# Side-chain changes in a minibinder against a bacterial tautomerase domain

The site considered here, on a bacterial tautomerase cis-CaaD-like domain-containing protein, mixes greasy helical surfaces with loops bearing prolines, aromatic rings and charges. A binder must cover the nonpolar parts without cutting polar groups off from water and leaving them unpaired. All structures and outcomes below are model predictions, and none has been tested experimentally.

Target sequence: MPLWKVYHPTNAFSAEDKQELAEKITNAYAGIPIPKFYAVVIFEELVKGNCFVGGVRNDKFIRFRVDHIARTLPGPILREWWMRTLEEVIAPFIKERGFDWEISIDETPCDLWTLQGEIPPPFESMAEKRWVEENKASPYTYQEKLPAGHFLLTPGVTG

Starting design, a 63-residue minibinder: HNSGMTEKERREKLYFELMRRAILLNDLADLLKESGDDSPAAKKEMRDIMEKIERIERQLKKL

The two are predicted to dock like this:
């Protein structure tokens, strides 16, 4: 679900910084929840002289590119809140260290996404609950695309 | 149950619940379209989720 690419200059982050930031990013999604393995964080180190902002070399600039696969935030209330939430997550590593930074999120379709060869199941489905509990992808049946006890799973009940 | 929660924590819980209901609404709509279900039960489930979203939005505006 979230892919985070963190473009940063050489020596911006220690190994401990990367571990801590990756954990905090993953934990930011815990209130949904999603399986933890959906959160992928990649650090891309830039040699000095390879980052320009406004046409000017900037070796103290951090760029976060985030893909939210298959999950869109409807309307401005959630979108504004989420961006503020993520700003709080990154601030100890960015703002409080004197870096300039920018973060953006691209939202992409759900039907062009697989994990370990599986199509990720619908939200709150029986299959998704298993993936959350096991923290891994596994095969699932069509019926498992629904919550347990859903009316579509009961023969003769179509409403 | 809200024992000991800050105003920030209460807002966070409402925002996450709003997010969950919105994701569920979209996924359910897709499943109903895929199955072709246009029954009263399907429409009621969609309506119930939308009403919950509206309630949460009103609660967030009060905070």
């Amino acid at each position: 679900m979230p892919l985070w690419k963190v473009y940063h200059p050489t020596n911006a982050f220690s190994a401990e910084d990367k571990q801590e930031l990756a954990e905090k990013i993953t934990n930011a999604y815990a209130g949904i929840p999603i399986p933890k393995f959906y959160a992928v964080v990649i650090f891309e180190e830039l040699v000095k002289g390879n980052c320009f902002v406004g046409g000017v070399r900037n070796d103290k600039f951090i760029r976060f590119r985030v893909d939210h696969i298959a999950r869109t935030l409807p309307g401005p209330i959630l979108r504004e809140w989420w961006m503020r939430t993520l700003e709080e997550v990154i601030a100890p590593f960015i703002k409080e260290r004197g870096f300039d930074w920018e973060i953006s999120i691209d939202e992409t379709p759900c039907d062009l996404w697989t994990l370990q060869g599986e199509i990720p199941p619908p939200f709150e489905s029986m299959a998704e609950k298993r993936w959350v509990e096991e923290n891994k992808a596994s095969p699932y049946t069509y019926q498992e695309k629904l919550p347990a006890g859903h009316f579509l799973l009961t023969p003769g009940v179509t409403g | 149950h809200n024992s000991g929660m800050t105003e920030k924590e209460r807002r966070e819980k409402l925002y996450f619940e709003l997010m969950r209901r919105a994701i569920l609404l979209n996924d359910l709509a897709d499943l109903l379209k895929e199955s072709g279900d246009d029954s009263p039960a399907a429409k009621k489930e969609m309506r119930d989720i939308m009403e919950k979203i509206e309630r949460i939005e009103r609660q967030l505006k009060k905070l």

The binder's first helix supplies most of the starting interface, while its second reaches target H150 and F151. Every change is made in the binder and judged against the current lead, initially the starting design.

## 1. F16R and R21M

F16R with R21M is likely neutral for binding, so the lead stands. In the first helix, F16 lies against target G31, I32, W81 and W82, whereas arginine keeps only W81. M21 gives up a salt bridge to target E124, but binder R20 forms one instead, which may compensate.

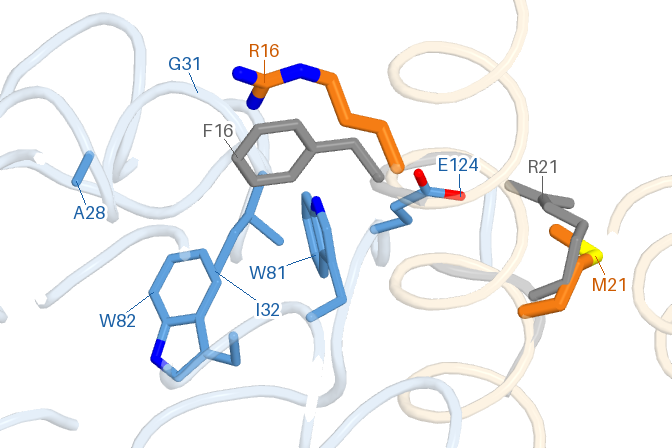
F16R and R21M with target G31, I32, W81, W82 and E124, showing old side chains in gray, new ones in orange and target residues in blue. These views use one predicted model apiece and draw its polar contacts as dashes; the text goes by what most predictions agree on, which may be fewer bonds.

## 2. A22F, I23Y, D27R and E34Y

The predicted interaction suffers greatly with A22F, I23Y, D27R and E34Y, and the set is dropped. F22, Y23 and R27 add contacts with target L78, I32 and P147, respectively, so the larger side chains do reach further. However, Y34 loses the salt bridge to target K145, and R27 puts a positive charge near target R71. Either could contribute.

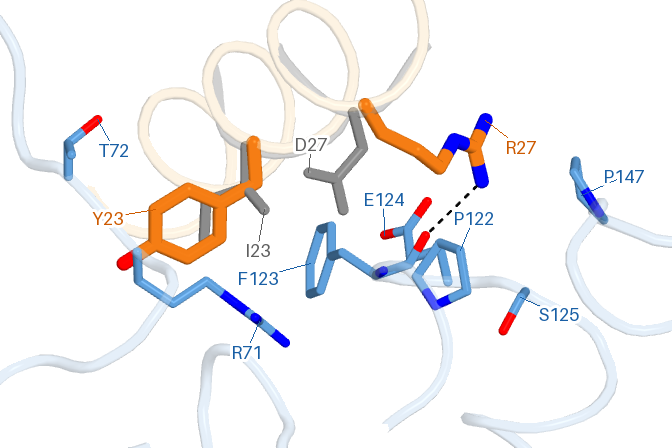
I23Y and D27R with target R71, P122, F123 and P147.

## 3. R21K, A22L, E34N and A41R

Once R21K, A22L, E34N and A41R are introduced, the modelled interaction weakens, and the lead is retained. K21 and N34 lose the salt bridges to target E124 and K145. The bulkier L22 and R41 merely keep the alanines' partners, target P74 and F151. Uncompensated loss of charge pairing is a plausible cause.

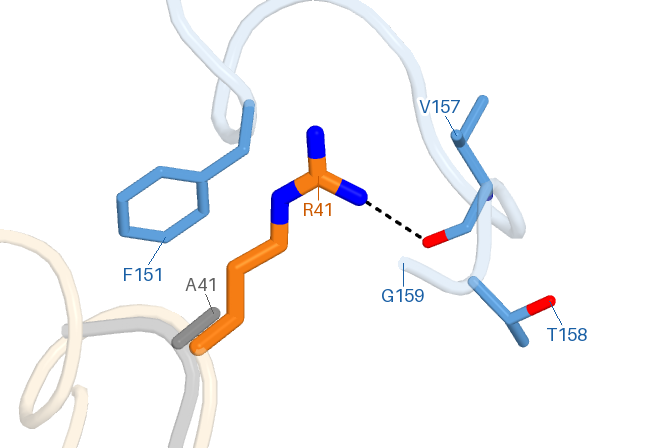
A41R with target F151, V157 and G159.

## 4. Y15M and L31I

Carrying Y15M and L31I, the binder is essentially unchanged in predicted binding, and neither change is kept. Methionine preserves the tyrosine's contacts with target I77 and W81 and adds L78, suggesting that this patch needs no aromatic partner. I31 stays against target L146 while trading K145 for P122.

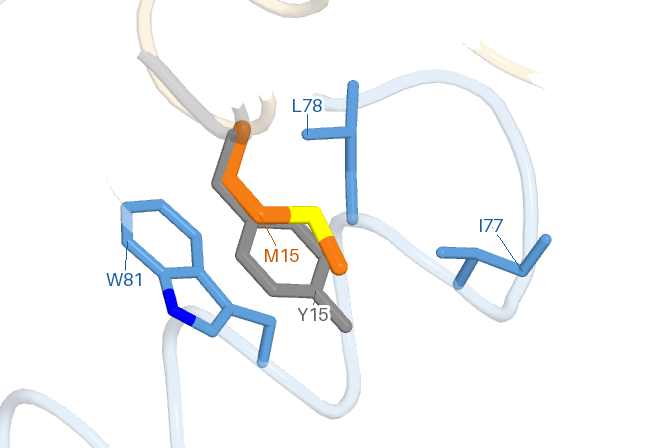
Y15M with target I77, L78 and W81.

## 5. I23F and L24K

I23F with L24K is likely beneficial for binding, and this design becomes the current lead. F23 keeps the isoleucine's contacts with target R71 and F123 and extends to I32 and L73. Binder R20 also gains a hydrogen bond to the backbone of target I32. K24, like the leucine before it, only grazes the target. Better filling of a largely nonpolar recess by the ring is the likelier explanation, although the changes are not separated.

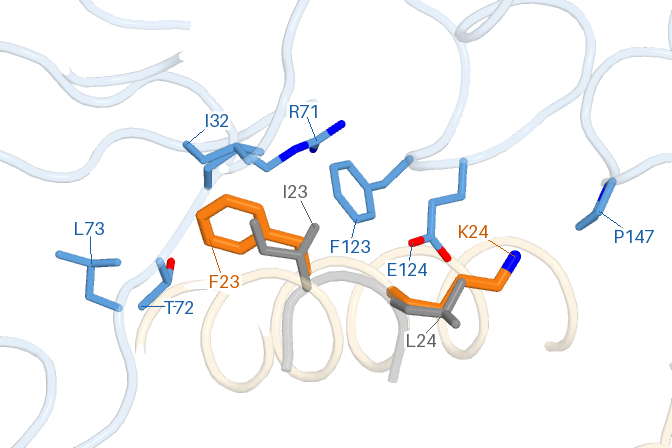
I23F and L24K with target I32, R71, L73, F123 and E124.

## 6. E12R, Y15T, M19P and R20K

With E12R, Y15T, M19P and R20K, the predicted interaction suffers severely, and the design is discarded. No reliable binding arrangement emerges, so new contacts cannot be described. In the lead, M19 sits among target I32, L73, L78 and W82, and R20 hydrogen-bonds to the backbone of G31 and I32. Proline, lacking a backbone NH, probably disrupts the helix at this central point.

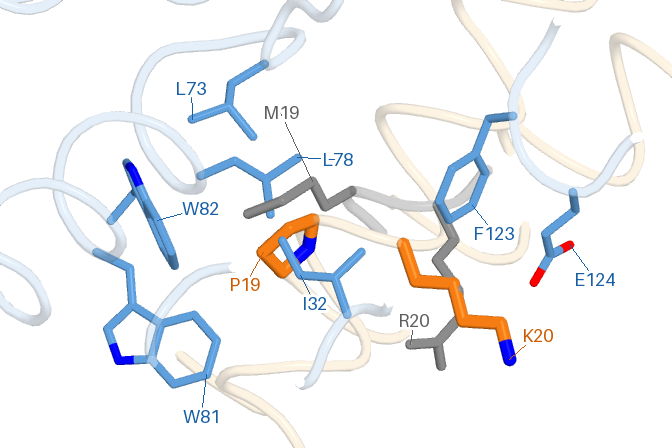
M19P and R20K with target I32, L73, L78, W82 and F123.

## 7. L18P, R20K, F23H and A41L

Once L18P, R20K, F23H and A41L are made, the computed interaction weakens sharply, leaving the lead in place. The binder's placement is again too uncertain to interpret. Proline replaces a helical leucine that touches target L78, histidine brings polarity to the recess at position 23, and lysine lacks arginine's branched array of hydrogen-bond donors. Any of these could matter.

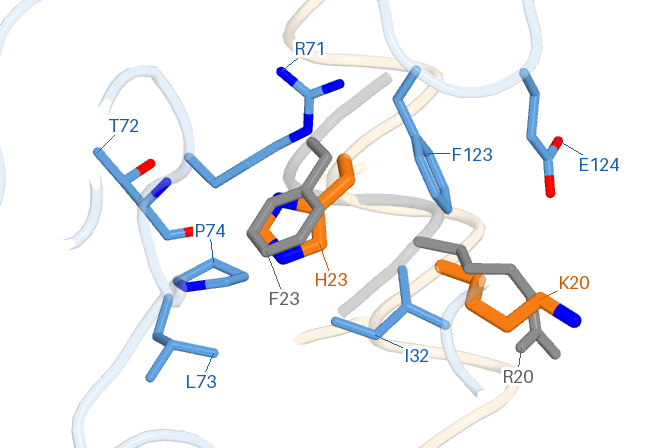
F23H and R20K with target I32, R71, L73 and F123.

## 8. E12L and A41F

Carrying E12L and A41F, the binder is impaired in predicted binding, and the pair is set aside. L12 has less contact with target W81 than the glutamate had, while F41 finds no partner beyond target F151. Binder K8 loses its salt bridge to target E88, and R20 loses its hydrogen bond to the G31 backbone while pairing with E124. The added hydrophobicity apparently buys little here.

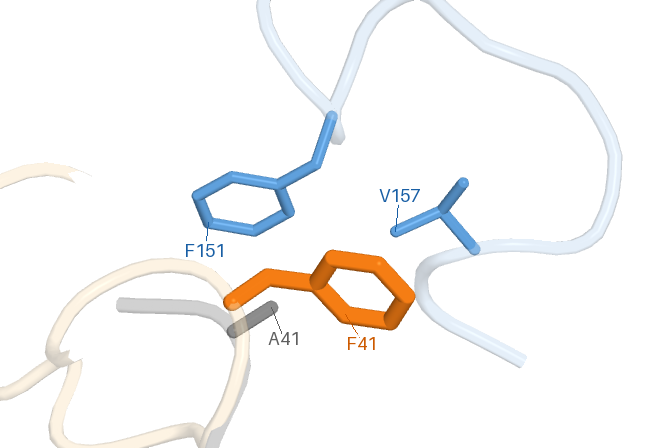
A41F with target F151 and V157.

## 9. A22K and F23M

A22K with F23M is likely detrimental to binding and is not carried forward. K22 gains a hydrogen bond to the backbone of target P74 and contact with L78, but brings a charge to a nonpolar surface. M23 no longer reaches target L73, consistent with the phenylalanine ring fitting this recess better.

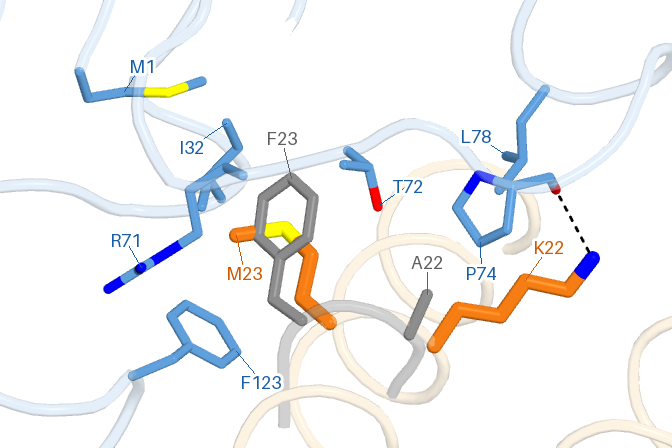
A22K and F23M with target I32, R71, P74, L78 and F123.

## 10. F16Y and E45R

The modelled interaction is largely unaffected by F16Y with E45R, so the lead stays. Y16 retains the phenylalanine's contacts and adds a hydrogen bond to the backbone of target A28. In the second helix, R45 forfeits the glutamate's hydrogen bond to target H150 and its contact with F151. A gain and a loss may be cancelling.

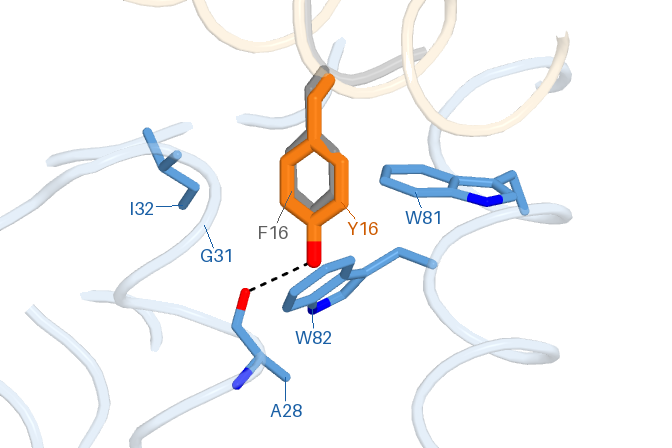
F16Y with target A28, G31, I32, W81 and W82.

## 11. F16L and L31Y

Once F16L and L31Y are introduced, the predicted interaction persists at about the same strength, and neither is adopted. L16 keeps target I32 and W81 but releases G31 and W82. Y31 leaves target K145 and L146 and only brushes Y142. Binder E12 gains a hydrogen bond to target W81, but the contacts do not clearly explain this tolerance.

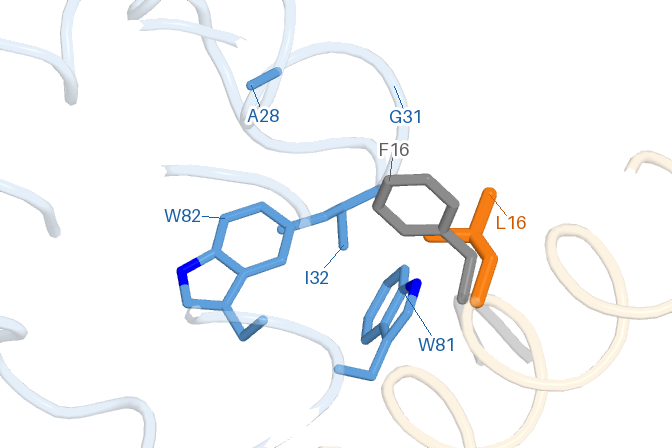
F16L with target G31, I32, W81 and W82.

## 12. E12D and Y15L

Carrying E12D and Y15L, the binder is improved in predicted binding and becomes the current lead. The shorter D12 hydrogen-bonds to target W81, which the lead's glutamate simply rested against. L15 gives up target I77 but keeps L78 and W81, and binder M19 now also touches W81. The pair may suit this tryptophan by combining a polar partner with compact nonpolar neighbors.

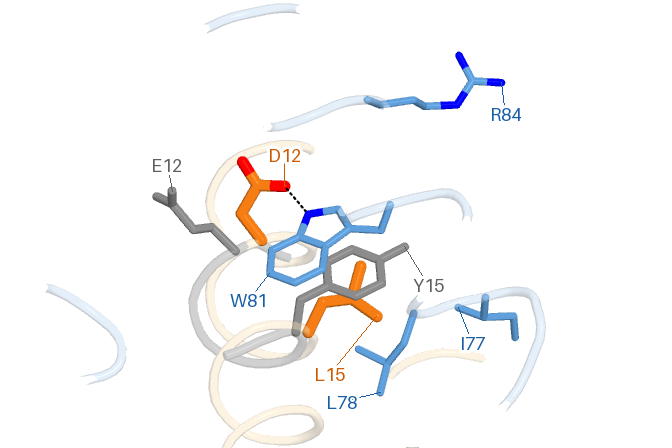
E12D and Y15L with target I77, L78 and W81.

## 13. F16Y, N26K, L28I and A42G

Together, F16Y, N26K, L28I and A42G are likely beneficial for binding, and all pass into the new lead. Y16 again hydrogen-bonds to the backbone of target A28. The other positions previously lacked steady contact: I28 now meets target P147, while K26 and G42 graze C110 and F151, respectively. Binder L31 also gains target P122, and L32 and D37 reach F151. The benefit may be spread over these additions, with no single change isolated.

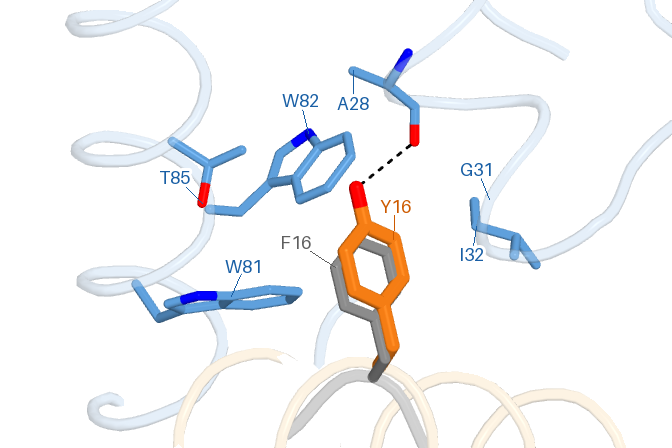
F16Y with target A28, G31, I32, W81 and W82.

## 14. D12E and L31Q

The predicted interaction suffers greatly with D12E and L31Q, and both are rejected. The binder shifts, E12 loses the hydrogen bond to target W81, and Q31 leaves P122 and K145. The salt bridge from binder K8 to target E88 also breaks. Earlier leads carried E12, and isoleucine and tyrosine were tolerated at position 31, so losing hydrophobic character there may be the larger problem.

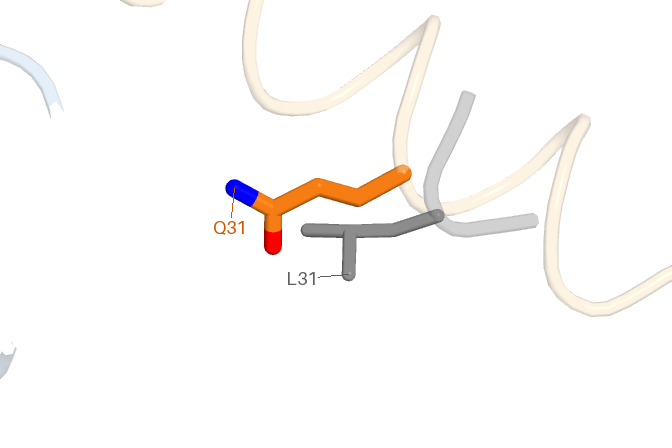
L31Q, with the old binder laid onto the new pose and no target residue close enough to be drawn.

## 15. K26R and S35G

Once K26R and S35G are introduced, the modelled interaction weakens, and the lead is kept. Both positions touch the target only marginally before and after. The clearer losses lie elsewhere: binder L31 leaves target P122, and L32 and D37 leave F151. Glycine may loosen the end of the first helix, which positions these residues.

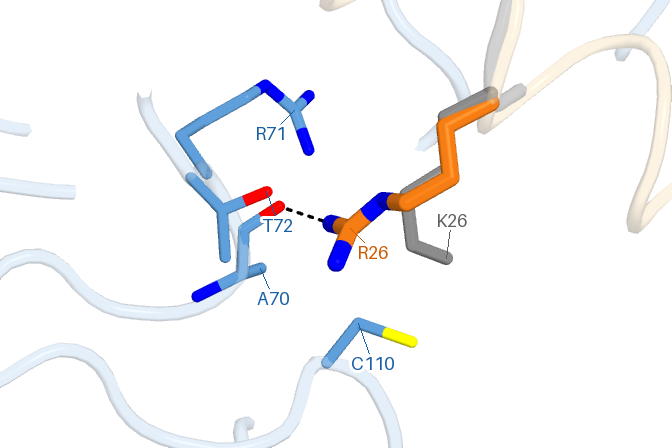
K26R with target R71, T72 and C110.

## 16. F23G, D27E, E34M and D37P

Carrying F23G, D27E, E34M and D37P, the binder is greatly impaired in predicted binding, and the design is discarded. Glycine vacates the recess formed by target I32, R71, L73 and F123, and the binder shifts. E27 keeps its hydrogen bond to the F123 backbone but lacks the aspartate's salt bridge to R71. M34 loses target Y142 and K145, and P37 loses F151. These combined losses probably explain the large decline.

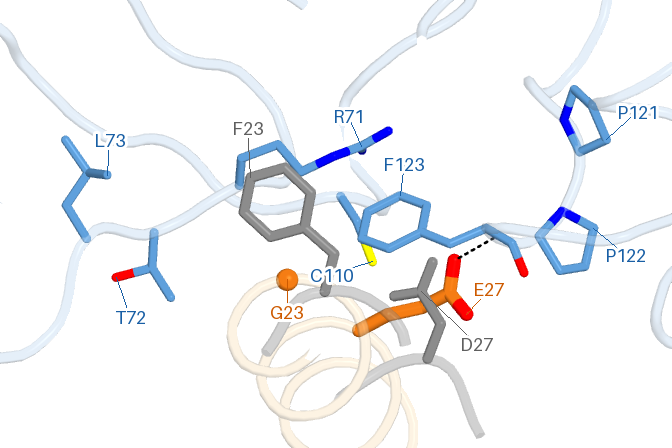
F23G and D27E with target R71, L73, P122 and F123.

## The final design and what the target favors

Design 13 is the best overall, with a confidently modelled interface and much better predicted binding than the start. It carries E12D, Y15L, F16Y, I23F, L24K, N26K, L28I and A42G.

Final sequence: HNSGMTEKERRDKLLYELMRRAFKLKDIADLLKESGDDSPAGKKEMRDIMEKIERIERQLKKL

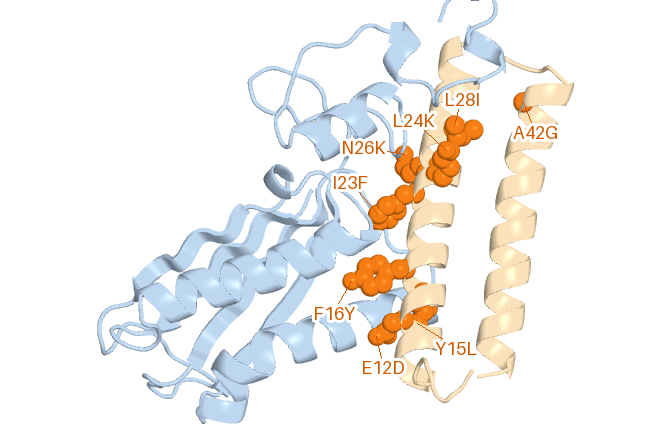
The final complex, with the target in pale blue, the binder in pale orange and side chains that differ from the start as orange spheres.

The predictions favor an unbroken first helix presenting nonpolar side chains at binder positions 15, 18, 19 and 23 to target I32, L73, L78, W81, W82 and F123. Phenylalanine is the preferred residue at 23, and leucine suffices at 15. Position 16 is tolerant, with tyrosine offering an extra hydrogen bond. Further along, hydrophobic residues at 28, 31 and 32 cover target P147, P122 and F151.

Around this core, the favored design places polar groups beside specific partners: binder D12 with target W81, R20 with the G31 and I32 backbone, D27 with R71 and the F123 backbone, E34 with Y142 and K145, and E45 with H150. Binder K8 pairs with target E88, and R21 and K24 with E124.

The predictions disfavor designs with proline in the first helix, larger residues at 22 or 41, glycine at 23 or 35, glutamine at 31, or loss of E34. Because these changes always came with others, each preference remains an inference.